# Shaping a Minibinder Against an Acylphosphatase

Let's begin with a phenylalanine. It sits at the end of a short helical stretch of our target, an acylphosphatase from the PVC group of bacteria, and offers its aromatic ring to a 90-residue minibinder.

Here is the target: MSAETTHLQARFHGRVQGVGFRFYTIQLARGYAVSGFVRNEADGTVWLEAEGEEAEVKRFLGALREGMSAFIRQCDETYGCREPQFSGFNLG

And here is our starting binder: DKEKKKEIFKKFYLMMYKLLEKAIKFYNGNNSISIEEIKKELNELLEIIYKAPFPDDDDDDEDSESFWFAIYLGDFFRIIRKLIEEAKKR

Computed backbone of the complex, before any changes:
Amino acid sequence: MSAETTHLQARFHGRVQGVGFRFYTIQLARGYAVSGFVRNEADGTVWLEAEGEEAEVKRFLGALREGMSAFIRQCDETYGCREPQFSGFNLG
Amino acid sequence: DKEKKKEIFKKFYLMMYKLLEKAIKFYNGNNSISIEEIKKELNELLEIIYKAPFPDDDDDDEDSESFWFAIYLGDFFRIIRKLIEEAKKR
């Protein structure tokens, strides 16, 4: 039961606040076996953390970047591995 | 304000539908339409949307217009890219 899971940390730059980004992310996450959160940052970026099976997390991020591509100019992503810490997918 | 957002999104829906119609004509063999023209217009639309004068003094997470626009925009890109990719195979 204590298997480590893939942990994504991502920061989105661009016109990413005020355009429905966070609600889009939460709705999208319902179609993937991922848990985590998304929040607006004071510097105008959006911060995302997600955990799950590696392929699922990568598919989730890919779908998010495609769907919001009109608003994203840069995505800084880092993958790690750790014990699961999130339940559901929420606003952070 | 919400009314300004609705008018901006209405413009974008119209631009998206016009480009989709053009992409479908291209896919169906219209010789007066090129893949380069469609790609160029798609990039132009992306820039227009990115630079749009949204009233953004509040990231309104309960703003259904922004939420649904994001959903439709994502679907639109997926369809356009698929049409372009399928046309390349022909």
């Amino acid at each position: 039961m204590s298997a480590e899971t893939t942990h994504l940390q991502a920061r989105f730059h661009g016109r990413v606040q005020g355009v429905g980004f966070r609600f889009y992310t939460i709705q999208l996450a319902r179609g993937y076996a991922v848990s985590g959160f998304v929040r607006n940052e004071a510097d105008g970026t959006v911060w995302l953390e997600a955990e799950g099976e590696e392929a699922e997390v990568k598919r989730f991020l890919g779908a998010l970047r495609e769907g919001m591509s009109a608003f994203i100019r840069q995505c800084d992503e880092t993958y790690g591995c750790r014990e699961p810490q999130f339940s559901g997918f929420n606003l952070g | 304000d919400k009314e300004k957002k609705k008018e901006i999104f209405k413009k974008f829906y119209l631009m998206m539908y016009k480009l989709l119609e053009k992409a479908i004509k291209f896919y169906n063999g219209n010789n007066s339409i090129s893949i380069e023209e469609i790609k160029k217009e798609l990039n132009e639309l992306l820039e227009i949307i990115y630079k749009a004068p949204f009233p953004d003094d509040d990231d309104d997470d309960e703003d259904s217009e922004s939420f649904w626009f994001a959903i439709y925009l994502g679907d639109f890109f997926r369809i356009i890219r698929k049409l372009i990719e399928e046309a390349k195979k022909r």

Every structure and binding change you will meet is computed, and none is confirmed by measurement.

That phenylalanine is target F71. Binder I49 and Y50, on helix 2, and L73, on helix 3, gather around it. Helix 3 also meets target F23 and Y24, while the binder's connecting loop runs past target R15. Each trial makes its swaps on the reference, our best design so far.

## Trial 1: I49L

If we introduce I49L into helix 2, predicted binding weakens. The isoleucine rests against target F71, and with leucine there is no reliable bound structure to inspect. The two are isomers, so the position of the branch may matter. We keep the starting design.

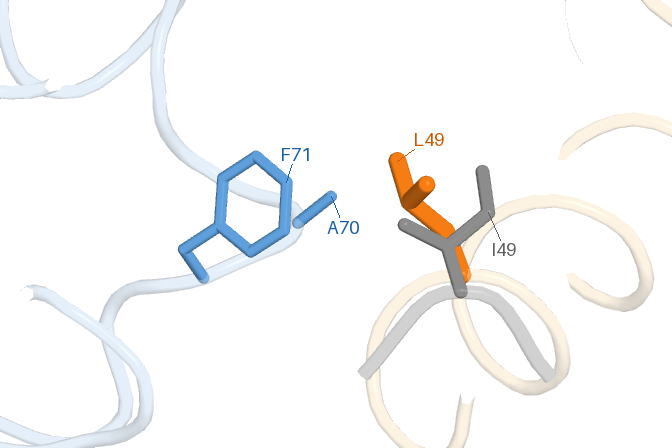
I49L beside target A70 and F71, with the old side chain gray, the new one orange and target residues blue. The close-ups each come from a single predicted structure, whose polar contacts are dashed; the discussion ignores those that don't recur across predictions.

## Trial 2: P55F and R81Y

Together, P55F and R81Y compromise predicted affinity. Binder P55, in the loop, has no consistent target contact, while R81, on helix 3, hydrogen-bonds to target S69. The variant's placement is uncertain and we cannot separate the swaps, so both are dropped.

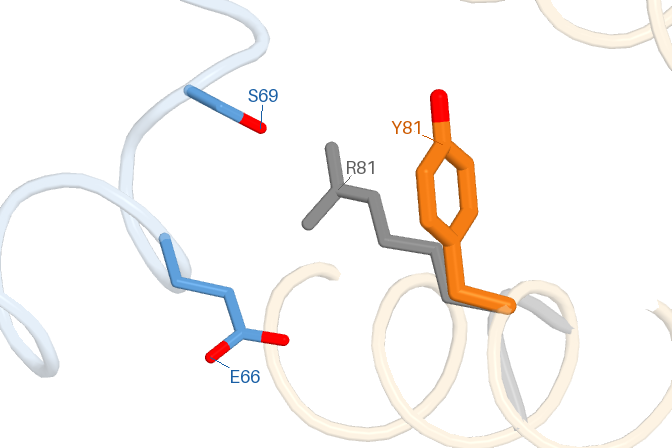
R81Y near target E66 and S69, with the variant laid onto the earlier design's pose.

## Trial 3: R81Y and E85R

For R81Y with E85R, predicted binding is higher. Binder Y81 keeps a hydrogen bond to target S69 and lays its ring against E66 and S69. One turn along, a glutamate with no lasting contact becomes an arginine that forms a salt bridge with target E66. Binder R78 also gains a hydrogen bond to target Y32.

Opposite charges plausibly help, but the credit belongs to the pair, and this becomes the reference.

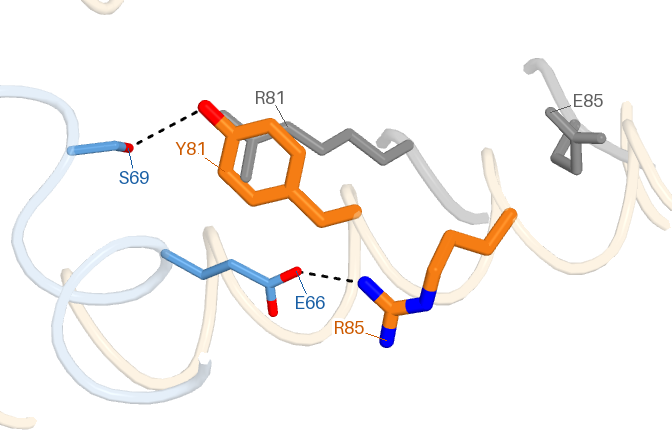
R81Y and E85R with target E66 and S69.

## Trial 4: L46K

Put L46K into helix 2, and binding is expected to improve. Both side chains lie against target S69 and A70, and elsewhere the binder actually loses a salt bridge, from D60 to target R22. The contacts don't explain this gain. Lysine's greasy stem and charged tip may suit a partly exposed spot, and it joins the reference.

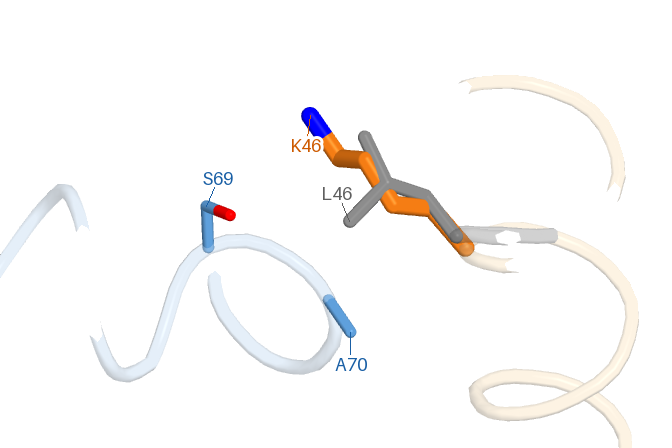
L46K beside target S69 and A70.

## Trial 5: Y50L and F77G

Y50L and F77G together severely compromise predicted affinity. Binder Y50 spans target G14, R15, F71 and R73, and binder F77 covers target A70. We remove two rings at once and add a glycine, which tends to loosen helices. No dependable complex emerges, either swap could be responsible, and neither stays.

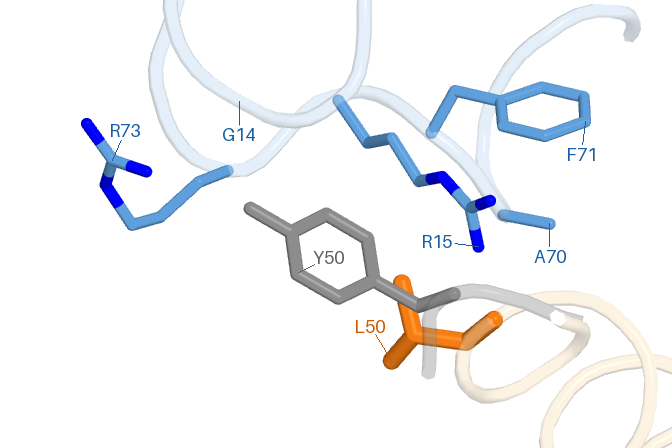
Y50L among target G14, R15, A70, F71 and R73.

## Trial 6: Y50F

For Y50F, predicted binding is steady. Phenylalanine touches the same four target residues and keeps the hydrogen bond from its own backbone to R15. Only the hydroxyl's bond to the R15 backbone disappears, so the hydroxyl appears dispensable. The reference keeps tyrosine.

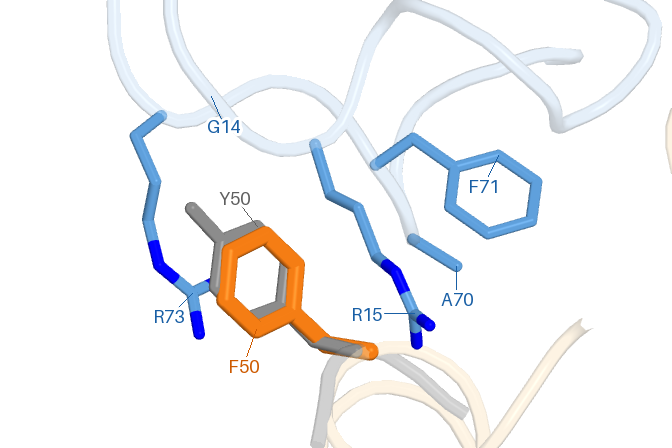
Y50F among target G14, R15, A70, F71 and R73.

## Trial 7: K46M and G74S

If K46M and G74S go in together, modelled binding weakens sharply. Methionine preserves lysine's contacts with target S69 and A70. On helix 3, binder G74 only grazes target Y24, G67 and M68, whereas serine presses against Y24 and G67 and hydrogen-bonds to Y24. Meanwhile, binder R78 loses its bond to target Y32.

Crowding at 74 or the lost charge at 46 could be the cost. We discard both swaps.

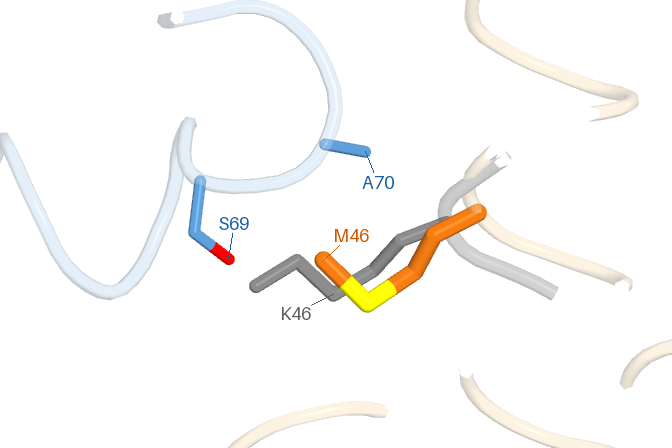
K46M beside target S69 and A70.

## Trial 8: K46N

The K46N swap compromises predicted affinity. Asparagine still touches target A70 but no longer S69. Being shorter and uncharged, it may be a poor substitute on both counts, so lysine stays.

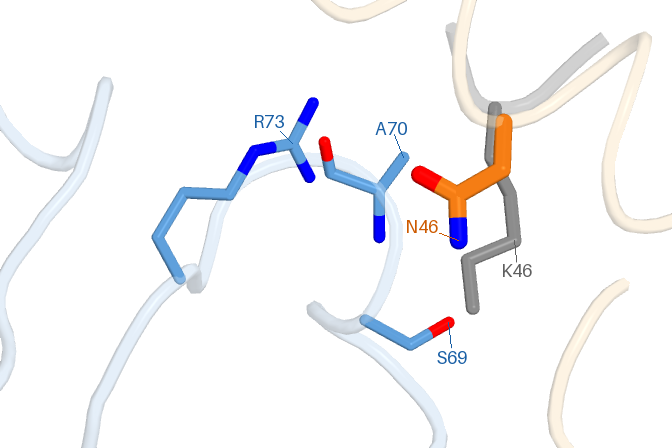
K46N near target S69, A70 and R73.

## Trial 9: Y81N

For Y81N, computed binding holds steady. Tyrosine leans on target E66 and hydrogen-bonds to S69; asparagine both touches and hydrogen-bonds to E66, and binder K46 picks up a bond to S69. A smaller polar residue evidently can serve here, though the reference keeps Y81.

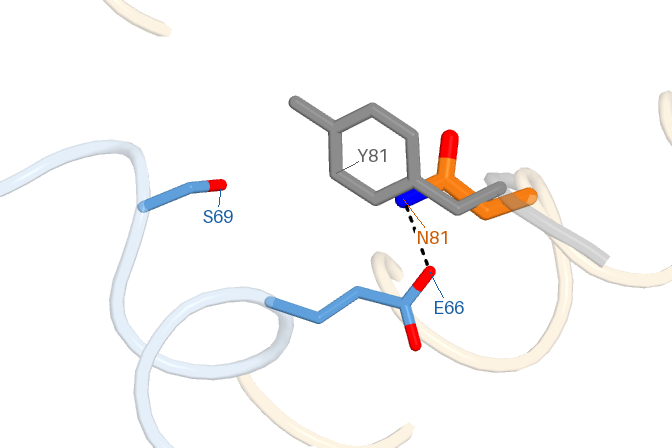
Y81N with target E66 and S69.

## Trial 10: I71R

Introduce I71R into helix 3, and predicted binding stays about the same. The binder's isoleucine sits against target Y24 and Q27, while arginine merely brushes Y24. That packing seems to contribute little, but with nothing gained, we retain isoleucine.

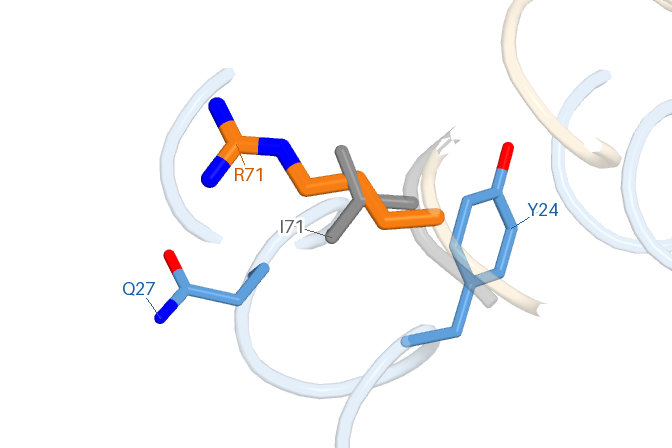
I71R near target Y24 and Q27.

## Trial 11: E47R

The E47R swap spares predicted affinity. Notice that reversing this charge on helix 2 removes a salt bridge with target R73, and the arginine finds no regular partner. Binder D60 regains its bridge to target R22, which may compensate, or the original bridge may be worth little. E47 stays.

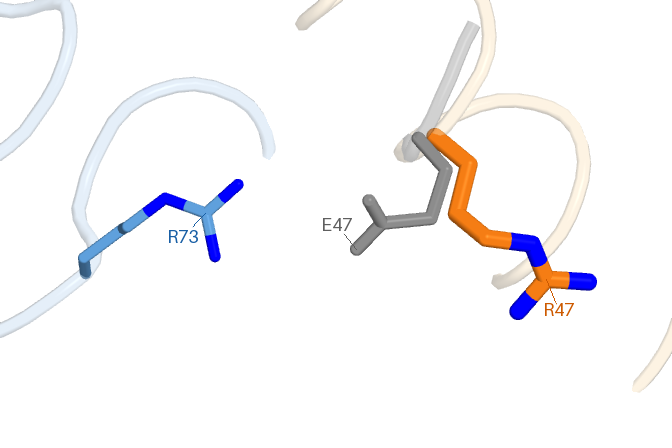
E47R near target R73.

## Trial 12: A70V

For A70V, on the binder's helix 3, predicted binding is higher. Alanine touches target G20; valine keeps that contact and reaches target M68 too. Its two extra methyl groups probably fill a small hydrophobic gap, and we carry it into the reference.

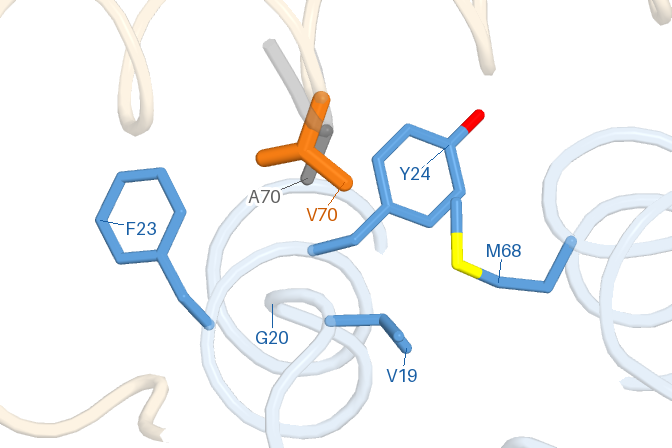
A70V among target V19, G20, F23, Y24 and M68.

## Trial 13: D57E

With D57E in the binder's loop, binding is expected to stay about level. Both acids only skim target G18, so an extra methylene changes little, although binder D60 again pairs with target R22. The reference is unchanged.

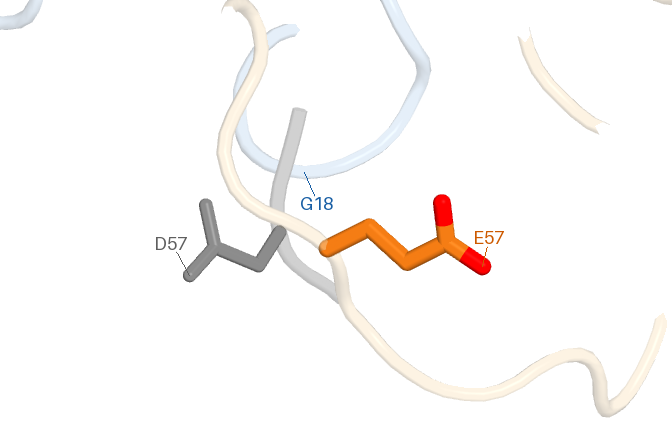
D57E near target G18.

## Trial 14: G74I

The G74I swap drastically compromises predicted affinity. Isoleucine packs against target Y24, G67 and M68, which glycine hardly reaches. But look at its neighbours: binder V70 loses target G20 and M68, and binder I71 loses target Q27. The side chain probably props the helix away from the surface, a reading that also fits the earlier serine variant. Glycine stays.

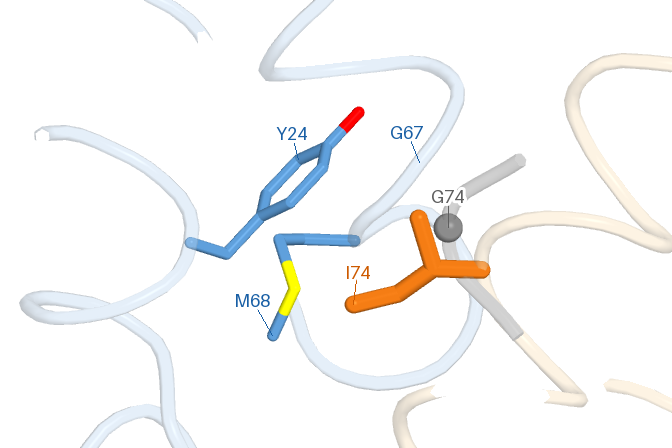
G74I against target Y24, G67 and M68.

## Trial 15: D59V and F67N

For D59V with F67N, predicted binding is steady. In the loop, binder position 59 gives up a glancing contact with target R22. On helix 3, asparagine touches target F23 just as phenylalanine does, and binder V70 and I71 gain contact with target Y24. That adjustment may offset the missing ring. Neither swap is kept.

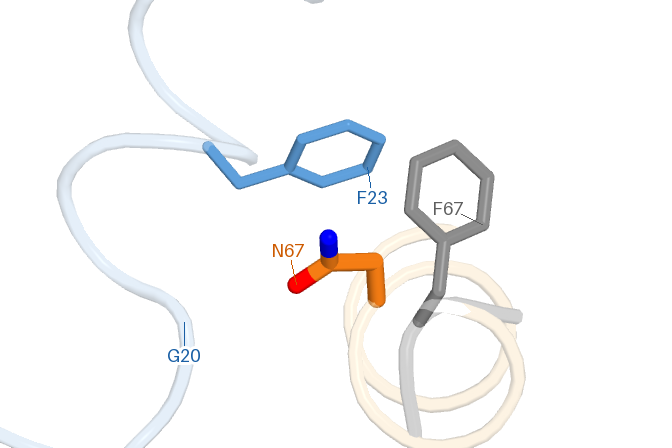
F67N near target G20 and F23.

## Trial 16: K46F

If we introduce K46F, predicted binding weakens greatly. The ring touches target A70 but loses S69, and new contacts along helix 3 don't rescue it. Asparagine loses the same contact at a smaller cost, so rigid bulk may add to the penalty. We keep lysine.

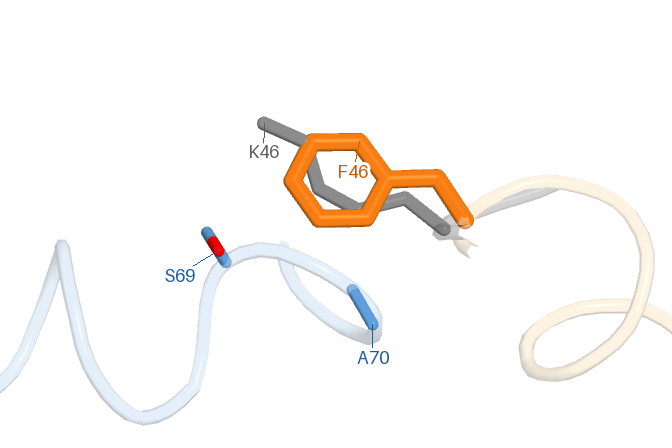
K46F beside target S69 and A70.

## What this target wants

Our best design comes from trial 12 and carries L46K, A70V, R81Y and E85R. Its complex is confidently modelled, and its predicted binding is far better than the starting design's.

Here is its sequence: DKEKKKEIFKKFYLMMYKLLEKAIKFYNGNNSISIEEIKKELNELKEIIYKAPFPDDDDDDEDSESFWFVIYLGDFFRIIYKLIREAKKR

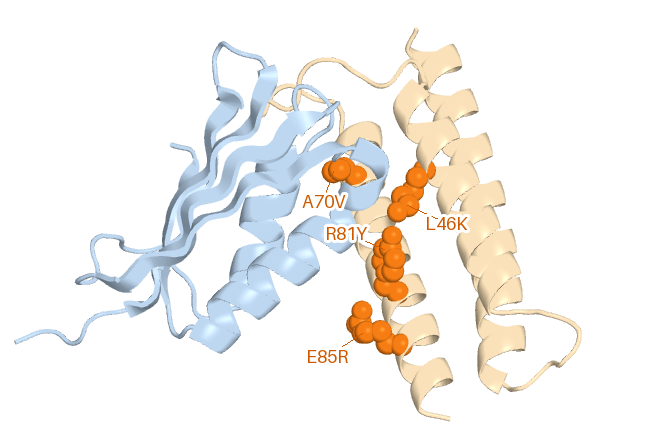
The final complex, with the target pale blue, the binder pale orange and side chains that differ from the start as orange spheres.

So what do the predictions favor? Around target A70 and F71, they favor a hydrophobic cluster: isoleucine over leucine at binder position 49, and tyrosine or phenylalanine at 50, where the binder's backbone also grips target R15. Binder L73 and F77 complete the cluster, though neither is tested alone.

Along helix 3, they favor a close fit, with valine at 70 reaching target G20 and M68, and glycine at 74 leaving room. Near target E66 and S69, they favor arginine at 85 together with a hydrogen-bonding residue at 81. At 46, lysine fares best among the residues tried. Binder positions 47, 57, 59, 67 and 71 tolerate the swaps we have seen.

Above all, the predictions warn against bulk at 74, phenylalanine at 46, and stripping the rings from 50 and 77 together.